# Mutations at the interface between a minibinder and ACP synthase

The surface of Cyanophyceae ACP synthase covered by the binder consisted mainly of β-strands, bordered by helices and loops. The 86-residue minibinder paired its second strand with one of these strands and laid its second and third helices alongside. All structures and binding effects described here, however reasonable, were computed rather than measured.

Target sequence: MKGILAVPDTPYIIGYGLEIVATAEMRTLIEQARGDFTIQYFRASERSIMSGIQHLAGRFCAKKAILKALGMELNRQAFWLDIEVQRLPTGEPSVVLHGQYRELANCLGIAKWLVSITHVADYAAASAIALL

Starting binder sequence: MTIREEIRKQIREKLKKELDEFDEDEEDPEKSFTISVKSKKGRPIFVPIGFDAKAIKKIIKSNGSSLDDLVDAATDVAMEQYEANQ

Structure prediction before any mutation:
Amino acid sequence: MKGILAVPDTPYIIGYGLEIVATAEMRTLIEQARGDFTIQYFRASERSIMSGIQHLAGRFCAKKAILKALGMELNRQAFWLDIEVQRLPTGEPSVVLHGQYRELANCLGIAKWLVSITHVADYAAASAIALL
Amino acid sequence: MTIREEIRKQIREKLKKELDEFDEDEEDPEKSFTISVKSKKGRPIFVPIGFDAKAIKKIIKSNGSSLDDLVDAATDVAMEQYEANQ
């Protein structure tokens, strides 16, 4: 069992995705929707962090990367609330899947996620790796 | 050339191509491309990269950030995928 968990030693990658998001797009959507956009895409736990627009853009970017890693098509009616991006005490992102995405991950045998988020200037980029 | 330089070069070339070809009147702004690099042992690794071409093109036109800033951010996260996929 333990020999299966080492990502650098074992190619047990089930899926991966990488996404780039413009931070200003998030700002525009939030302003136009008067908060409706953030409620549609983020759980209360994800909105209670005192970070600004870049933080939300990074999390949205991570959700898109996770969908791609699951093999799901972007630009569809995704259940964004069923992808919860949390922050570990160390500040690192982590993922909790709910509903149909949790069931899909279980069926695919996904036991672990590696998620990374970076920001520079007006962009956020994120990668997601689904592991056995 | 280092693996990071190769990844950056592919990202820059393909991202610029997608942005140049993107018609701002297009209904679906979500675009993607794939870069291909070899692991340390020679195995091909494919990294698909997705983005909102309309939003990014708008930022570049408004002088908010350069294409190179975007390429650097994408390269940083792609390097992490590369290292994990050894």

Each design was made from, and compared with, the baseline, meaning the best binder up to that point. All mutations were in the binder.

## S66F

The S66F variant showed reduced predicted binding. The loop serine had only grazed target Y123, and the variant could not be placed with confidence, perhaps because the loop lacked room for a phenyl ring.

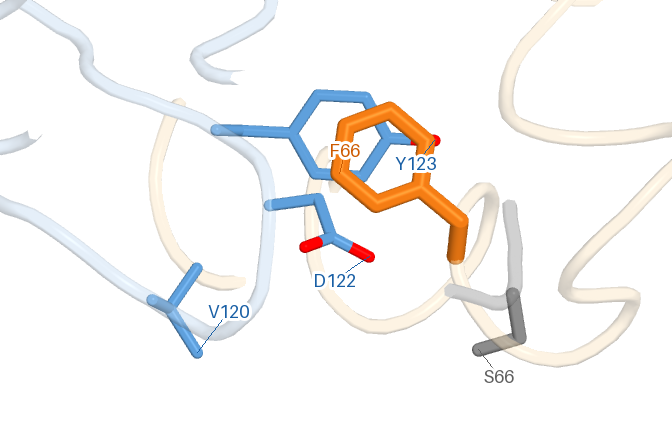
S66F overlaid on the baseline pose, with the old side chain gray, the new one orange, and target V120, D122 and Y123 blue. Only one of the repeated predictions is pictured each time, with dashes for its possible hydrogen bonds; a bond that most other predictions lack is treated as absent in the text.

## E30A

Against the target, E30A was predicted to perform worse than the baseline. This first-strand glutamate had formed a salt bridge with target K64 despite lying near target E19. No reliable complex emerged with alanine, suggesting that the attraction had outweighed the repulsion.

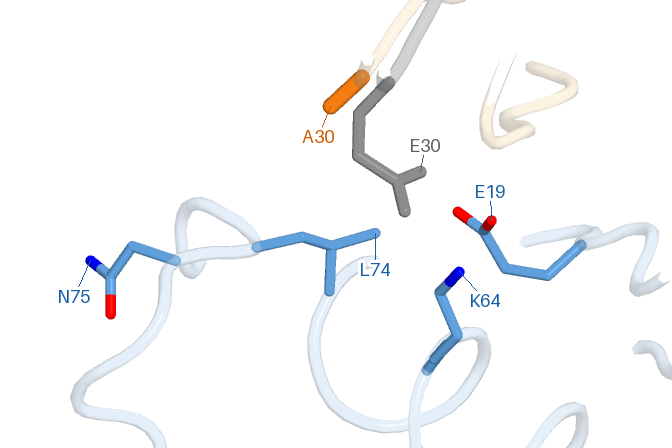
E30A beside target E19, K64 and L74.

## G50K

With G50K, binding was expected to be poorer. The second-strand glycine had made backbone hydrogen bonds with target L18 and I20. The variant's pose was uncertain, although repulsion from target K68 was one possible cause.

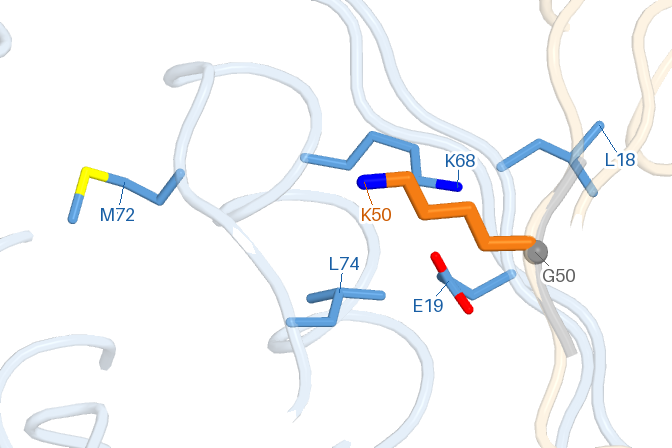
G50K overlaid on the baseline pose near target L18, E19 and K68.

## A74F

The predicted consequence of A74F was weakened binding. The third-helix alanine had rested against target I20, and phenylalanine gave no dependable pose, probably because a space suited to a methyl group could not hold a ring.

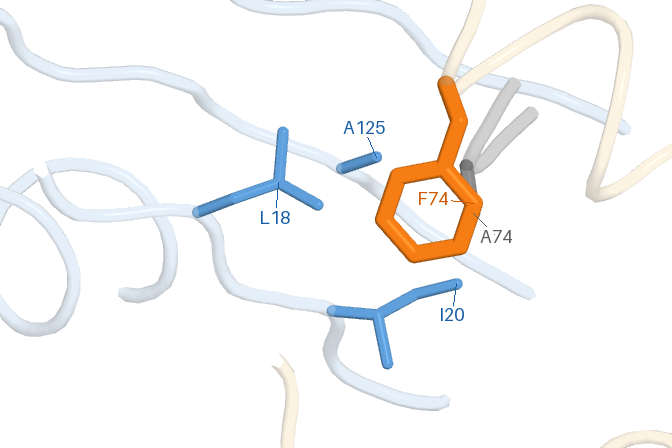
A74F with target L18, I20 and A125.

## I59E

The I59E variant showed greatly improved predicted binding and became the baseline. In the second helix, isoleucine had touched target A22, A24 and Y123; glutamate met A22, Y123 and the like-charged D122. Binder I56 gained contact with target V21 and A22, and binder S66 a backbone hydrogen bond to target Y123. A polar residue may have let the helix settle better at this edge.

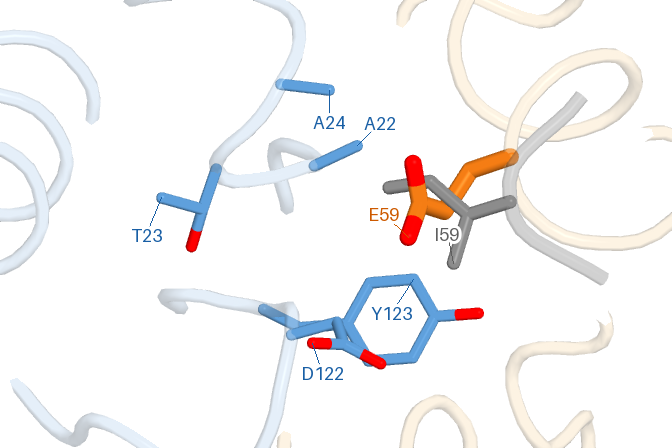
I59E among target A22, A24, D122 and Y123.

## A78R

A78R performed far worse than the baseline in the predictions. The third-helix alanine had only brushed target L18. No convincing pose was found for arginine, whose long, charged side chain was presumably ill suited to this hydrophobic neighbourhood.

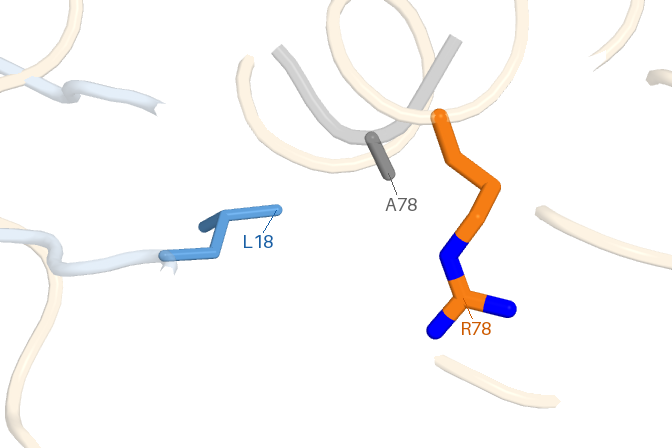
A78R overlaid on the baseline pose beside target L18.

## I56G/V77I/Q81A

With I56G/V77I/Q81A, binding was expected to be much poorer. Binder G56 lost target V21 and A22 and scarcely reached Y123, whereas binder I77 kept valine's contacts and added target S127. Binder A81 retained only target Y16, losing packing against L18 and I129 and hydrogen bonds to G17 and S127. The truncations seemed the likelier causes, but neither was tested alone.

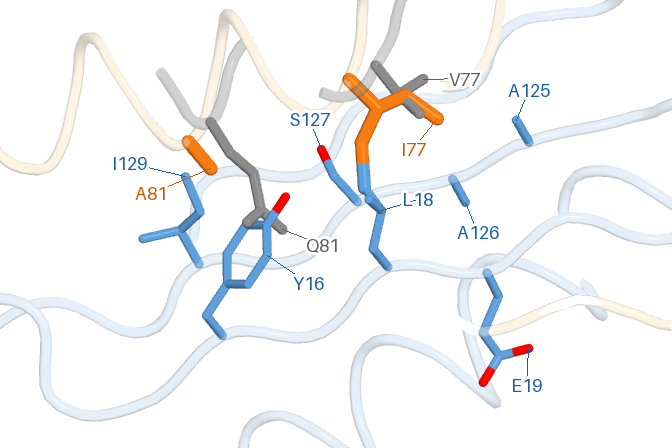
V77I and Q81A against target Y16, L18, S127 and I129.

## E30L/S65R/E80N

The computed consequence of E30L/S65R/E80N was severely weakened binding. The mutations removed the glutamate paired with target K64, the serine hydrogen-bonded to target D122, and a glutamate in marginal contact with target S116. Without a trustworthy pose, the loss could not be apportioned.

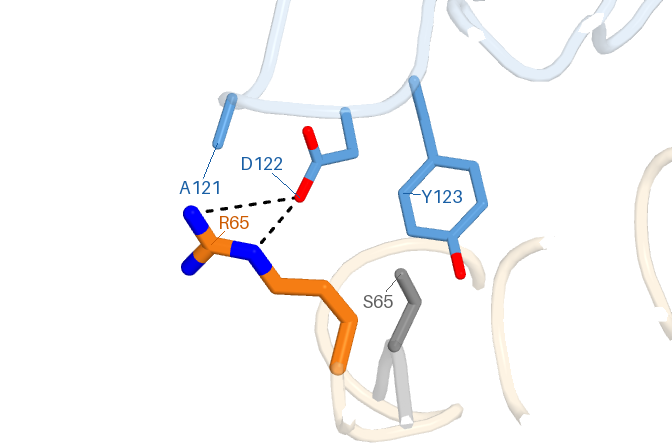
S65R near target A121, D122 and Y123.

## G50Y

The G50Y variant showed reduced modelled binding. Tyrosine preserved the strand pairing and leaned against target E19 and K68. However, binder E30 lost its salt bridge to target K64, and binder S66 its bond to target Y123, which may have outweighed the added packing.

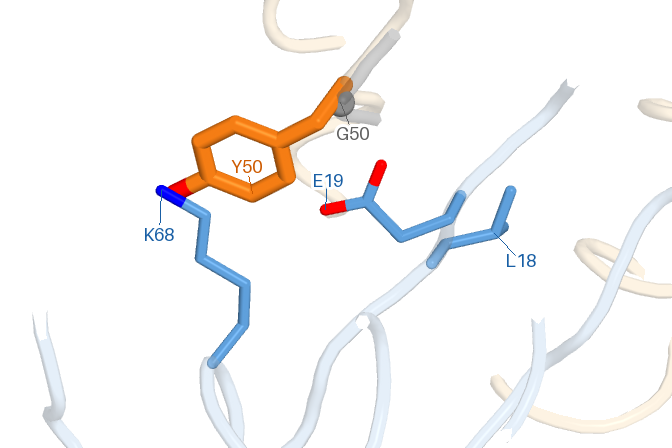
G50Y with target L18, E19 and K68.

## S65K

Against the target, S65K was predicted to fall below the baseline. Lysine replaced serine's hydrogen bond to target D122 with a salt bridge but lost contact with Y123. Binder I56 and S66 also lost interactions with target V21 and Y123, respectively, so the charge pair apparently came at the expense of local fit.

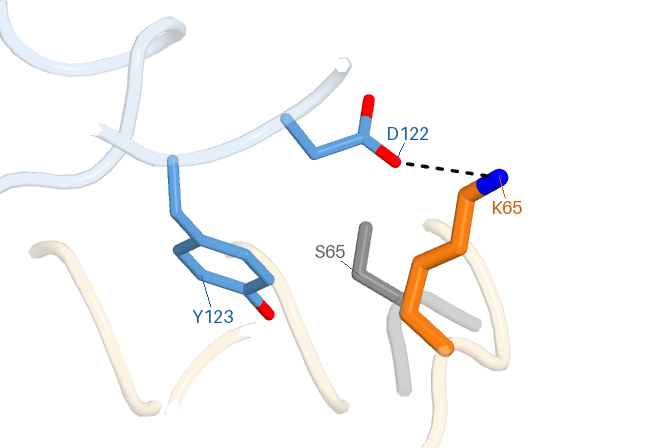
S65K beside target D122 and Y123.

## L70P

With L70P, binding was expected to be better, and this design became the baseline. Proline kept leucine's contact with target Y123 but not I20. Binder N63, D76 and V77 gained interactions with target D122, T118 and S127, respectively, while binder F51 and I56 lost some packing. Proline is often tolerated near the start of a helix, and here it may have reseated the third helix.

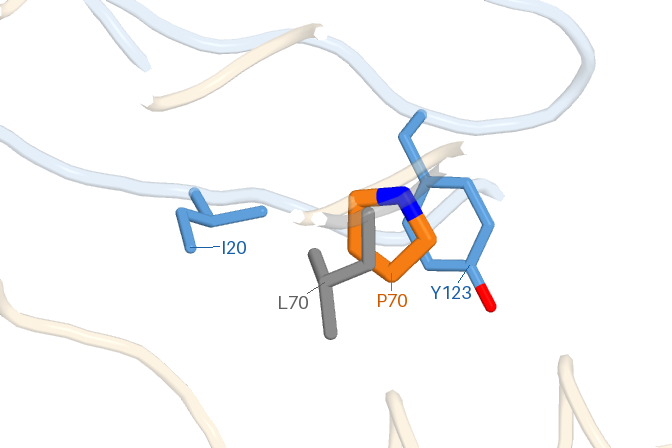
L70P with target I20 and Y123.

## R43T

The predicted consequence of R43T was preserved binding, and the baseline stood. Neither residue touched the target consistently. Binder I45 and V47 gained contact with target Y16 as binder F46 and Q81 lost it, changes that apparently balanced.

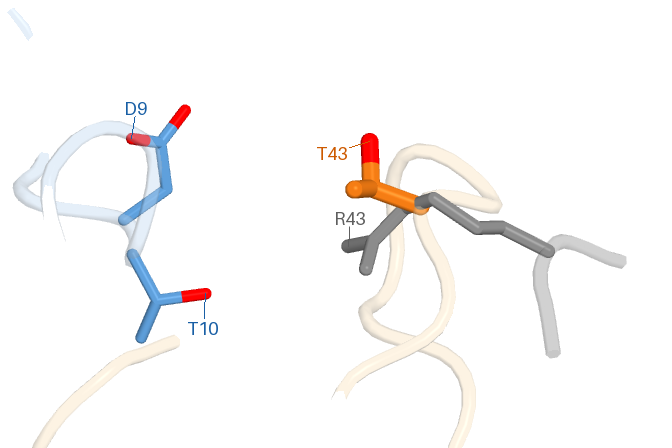
R43T with target D9 and T10.

## G50W/D72I/E80T

The G50W/D72I/E80T variant showed essentially unchanged predicted binding and was not retained. Tryptophan kept the strand pairing and touched target K68, isoleucine packed against target V120, and threonine hydrogen-bonded to target S116. Binder E30 switched its salt bridge from target K64 to K68. Bulk at position 50 was thus tolerable here, possibly because a bridge survived or the other mutations compensated.

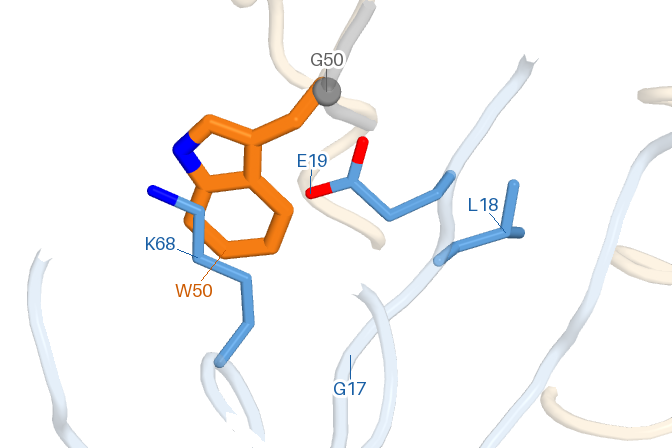
G50W near target L18, E19 and K68.

## I60M/S62E/Q81V

I60M/S62E/Q81V was predicted to outperform the baseline and replaced it. Methionine, like isoleucine, hardly reached target Y123. Binder E62 formed a salt bridge with target R27, where serine had made no lasting contact. Valine kept target Y16 and I129 but gave up glutamine's other packing and hydrogen bonds. The new charge pair was a plausible contributor, though it was not isolated.

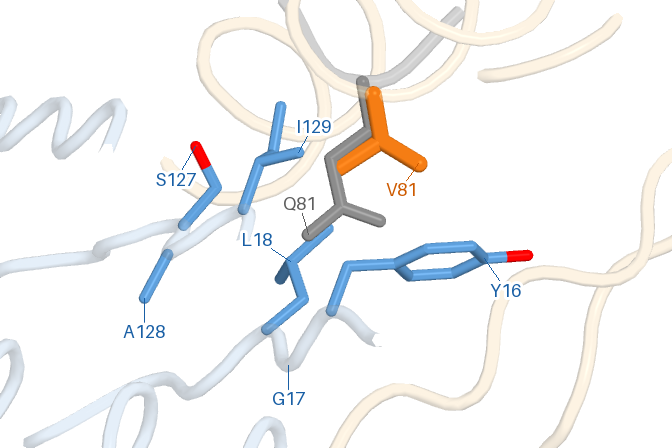
Q81V among target Y16, L18, S127 and I129.

## V77W

With V77W, binding was expected to be far poorer. Valine had nestled among target L18, S116, T118, A125 and A126. The variant had no reliable placement, and the indole was probably too large to fit between helix and sheet.

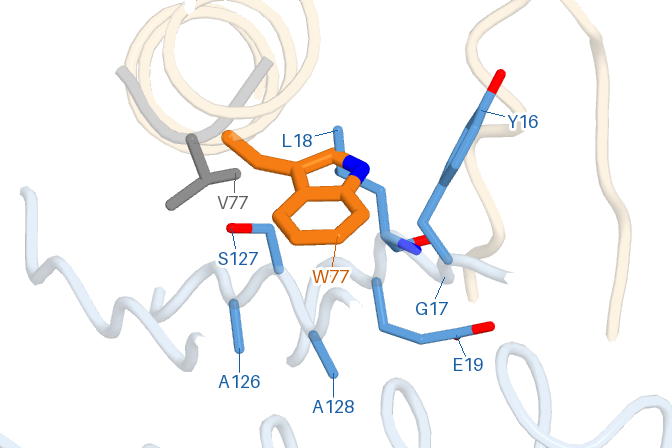
V77W overlaid on the baseline pose near target L18, A126 and S127.

## D52N/E59G/N63D

The modelled consequence of D52N/E59G/N63D was preserved binding, leaving the baseline in place. Asparagine stayed against target E25 without the charge repulsion. Glycine surrendered most of glutamate's packing, its hydrogen bond to target A24 and the salt bridge it had by then formed with target R27. Binder D63 paired with that arginine instead, perhaps compensating despite its proximity to target D122.

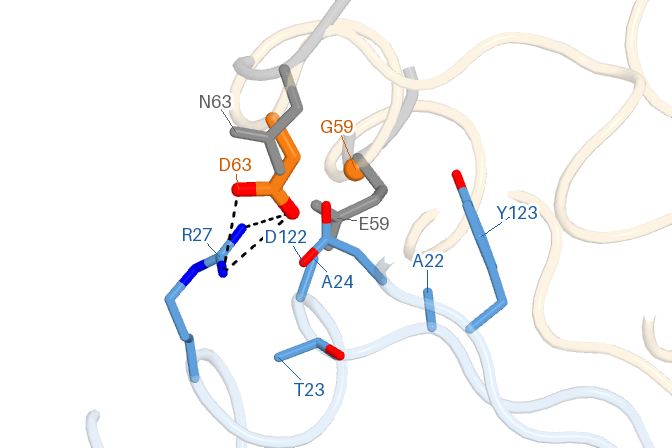
E59G and N63D with target A24, R27, D122 and Y123.

## F46L

The F46L variant showed about the same predicted binding and was not carried forward. Both residues hydrogen-bonded to target Y16 through the backbone, which probably made the side chain unimportant.

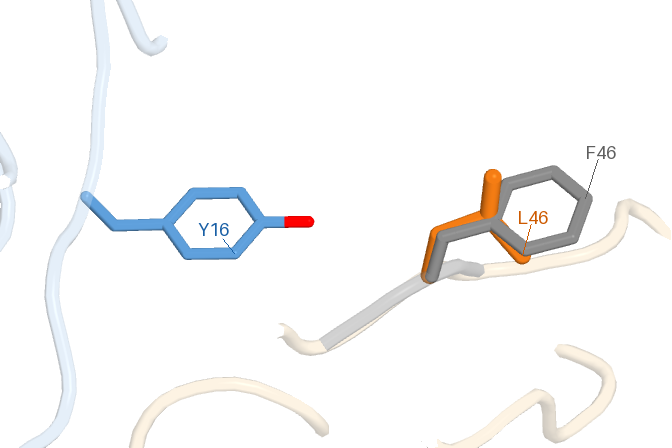
F46L beside target Y16.

## E59D

E59D was computed to perform on par with the baseline, which was kept. The shorter aspartate lost target A22, A24 and R27 but hydrogen-bonded to Y123, and binder E62 also lost its salt bridge. The earlier gain from I59E may therefore have owed more to replacing isoleucine than to glutamate's particular contacts.

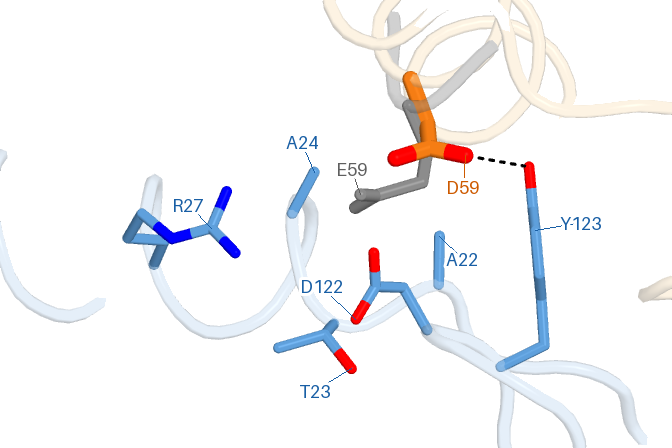
E59D among target A24, R27, D122 and Y123.

## P48K/D52N/N85Q

With P48K/D52N/N85Q, binding was expected to be comparable, and the baseline remained. Lysine, which has the amide hydrogen that proline lacks, made a backbone hydrogen bond to target Y16. Asparagine again removed a like charge near target E25, while glutamine still only skimmed target I13 and Y16. The contacts did not explain the lack of benefit.

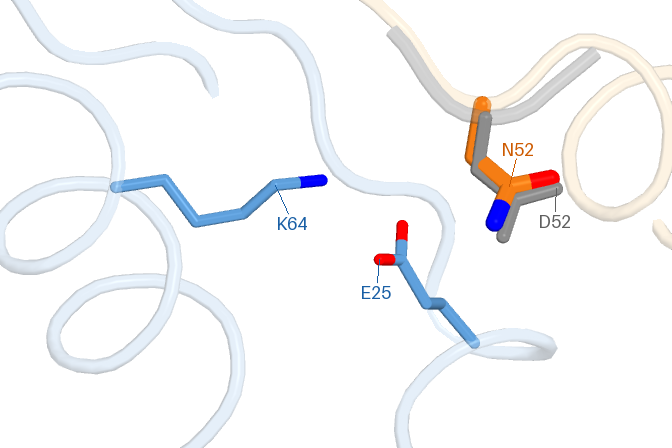
D52N with target E25 and K64.

## I59E/I60M/S62E/L70P/Q81V

The best design overall combined these mutations and was predicted to bind far better than the start, with a confidently modelled interface.

Final binder sequence: MTIREEIRKQIREKLKKELDEFDEDEEDPEKSFTISVKSKKGRPIFVPIGFDAKAIKKEMKENGSSLDDPVDAATDVAMEVYEANQ

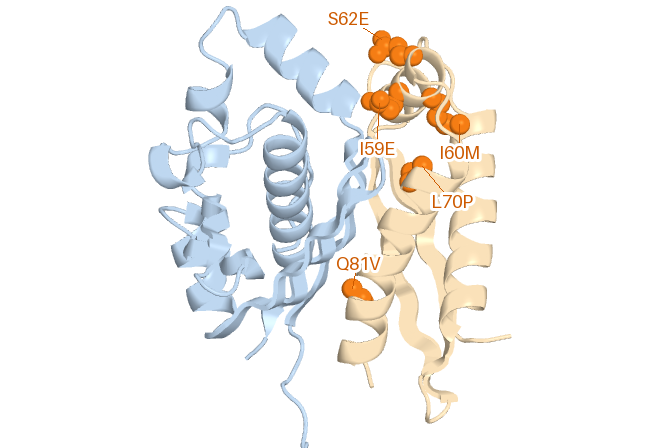
The final complex, with the target pale blue, the binder pale orange and the side chains changed from the start as orange spheres.

The predictions favored a binder that paired its backbone at G50 with target L18 and I20 and covered the sheet with hydrophobic I49 and compact A73, A74, V77 and V81. Around target Y123 and D122, they favored binder I56, a small polar S65 and proline at 70. Acidic side chains suited binder position 30, facing target K64, and the second helix at 59 and 62, near target R27, although bridges to that arginine appeared dispensable. The substitutions to avoid were large side chains at binder positions 65, 66, 74, 77 and 78, loss of the acid at 30, and lysine or tyrosine alone at 50.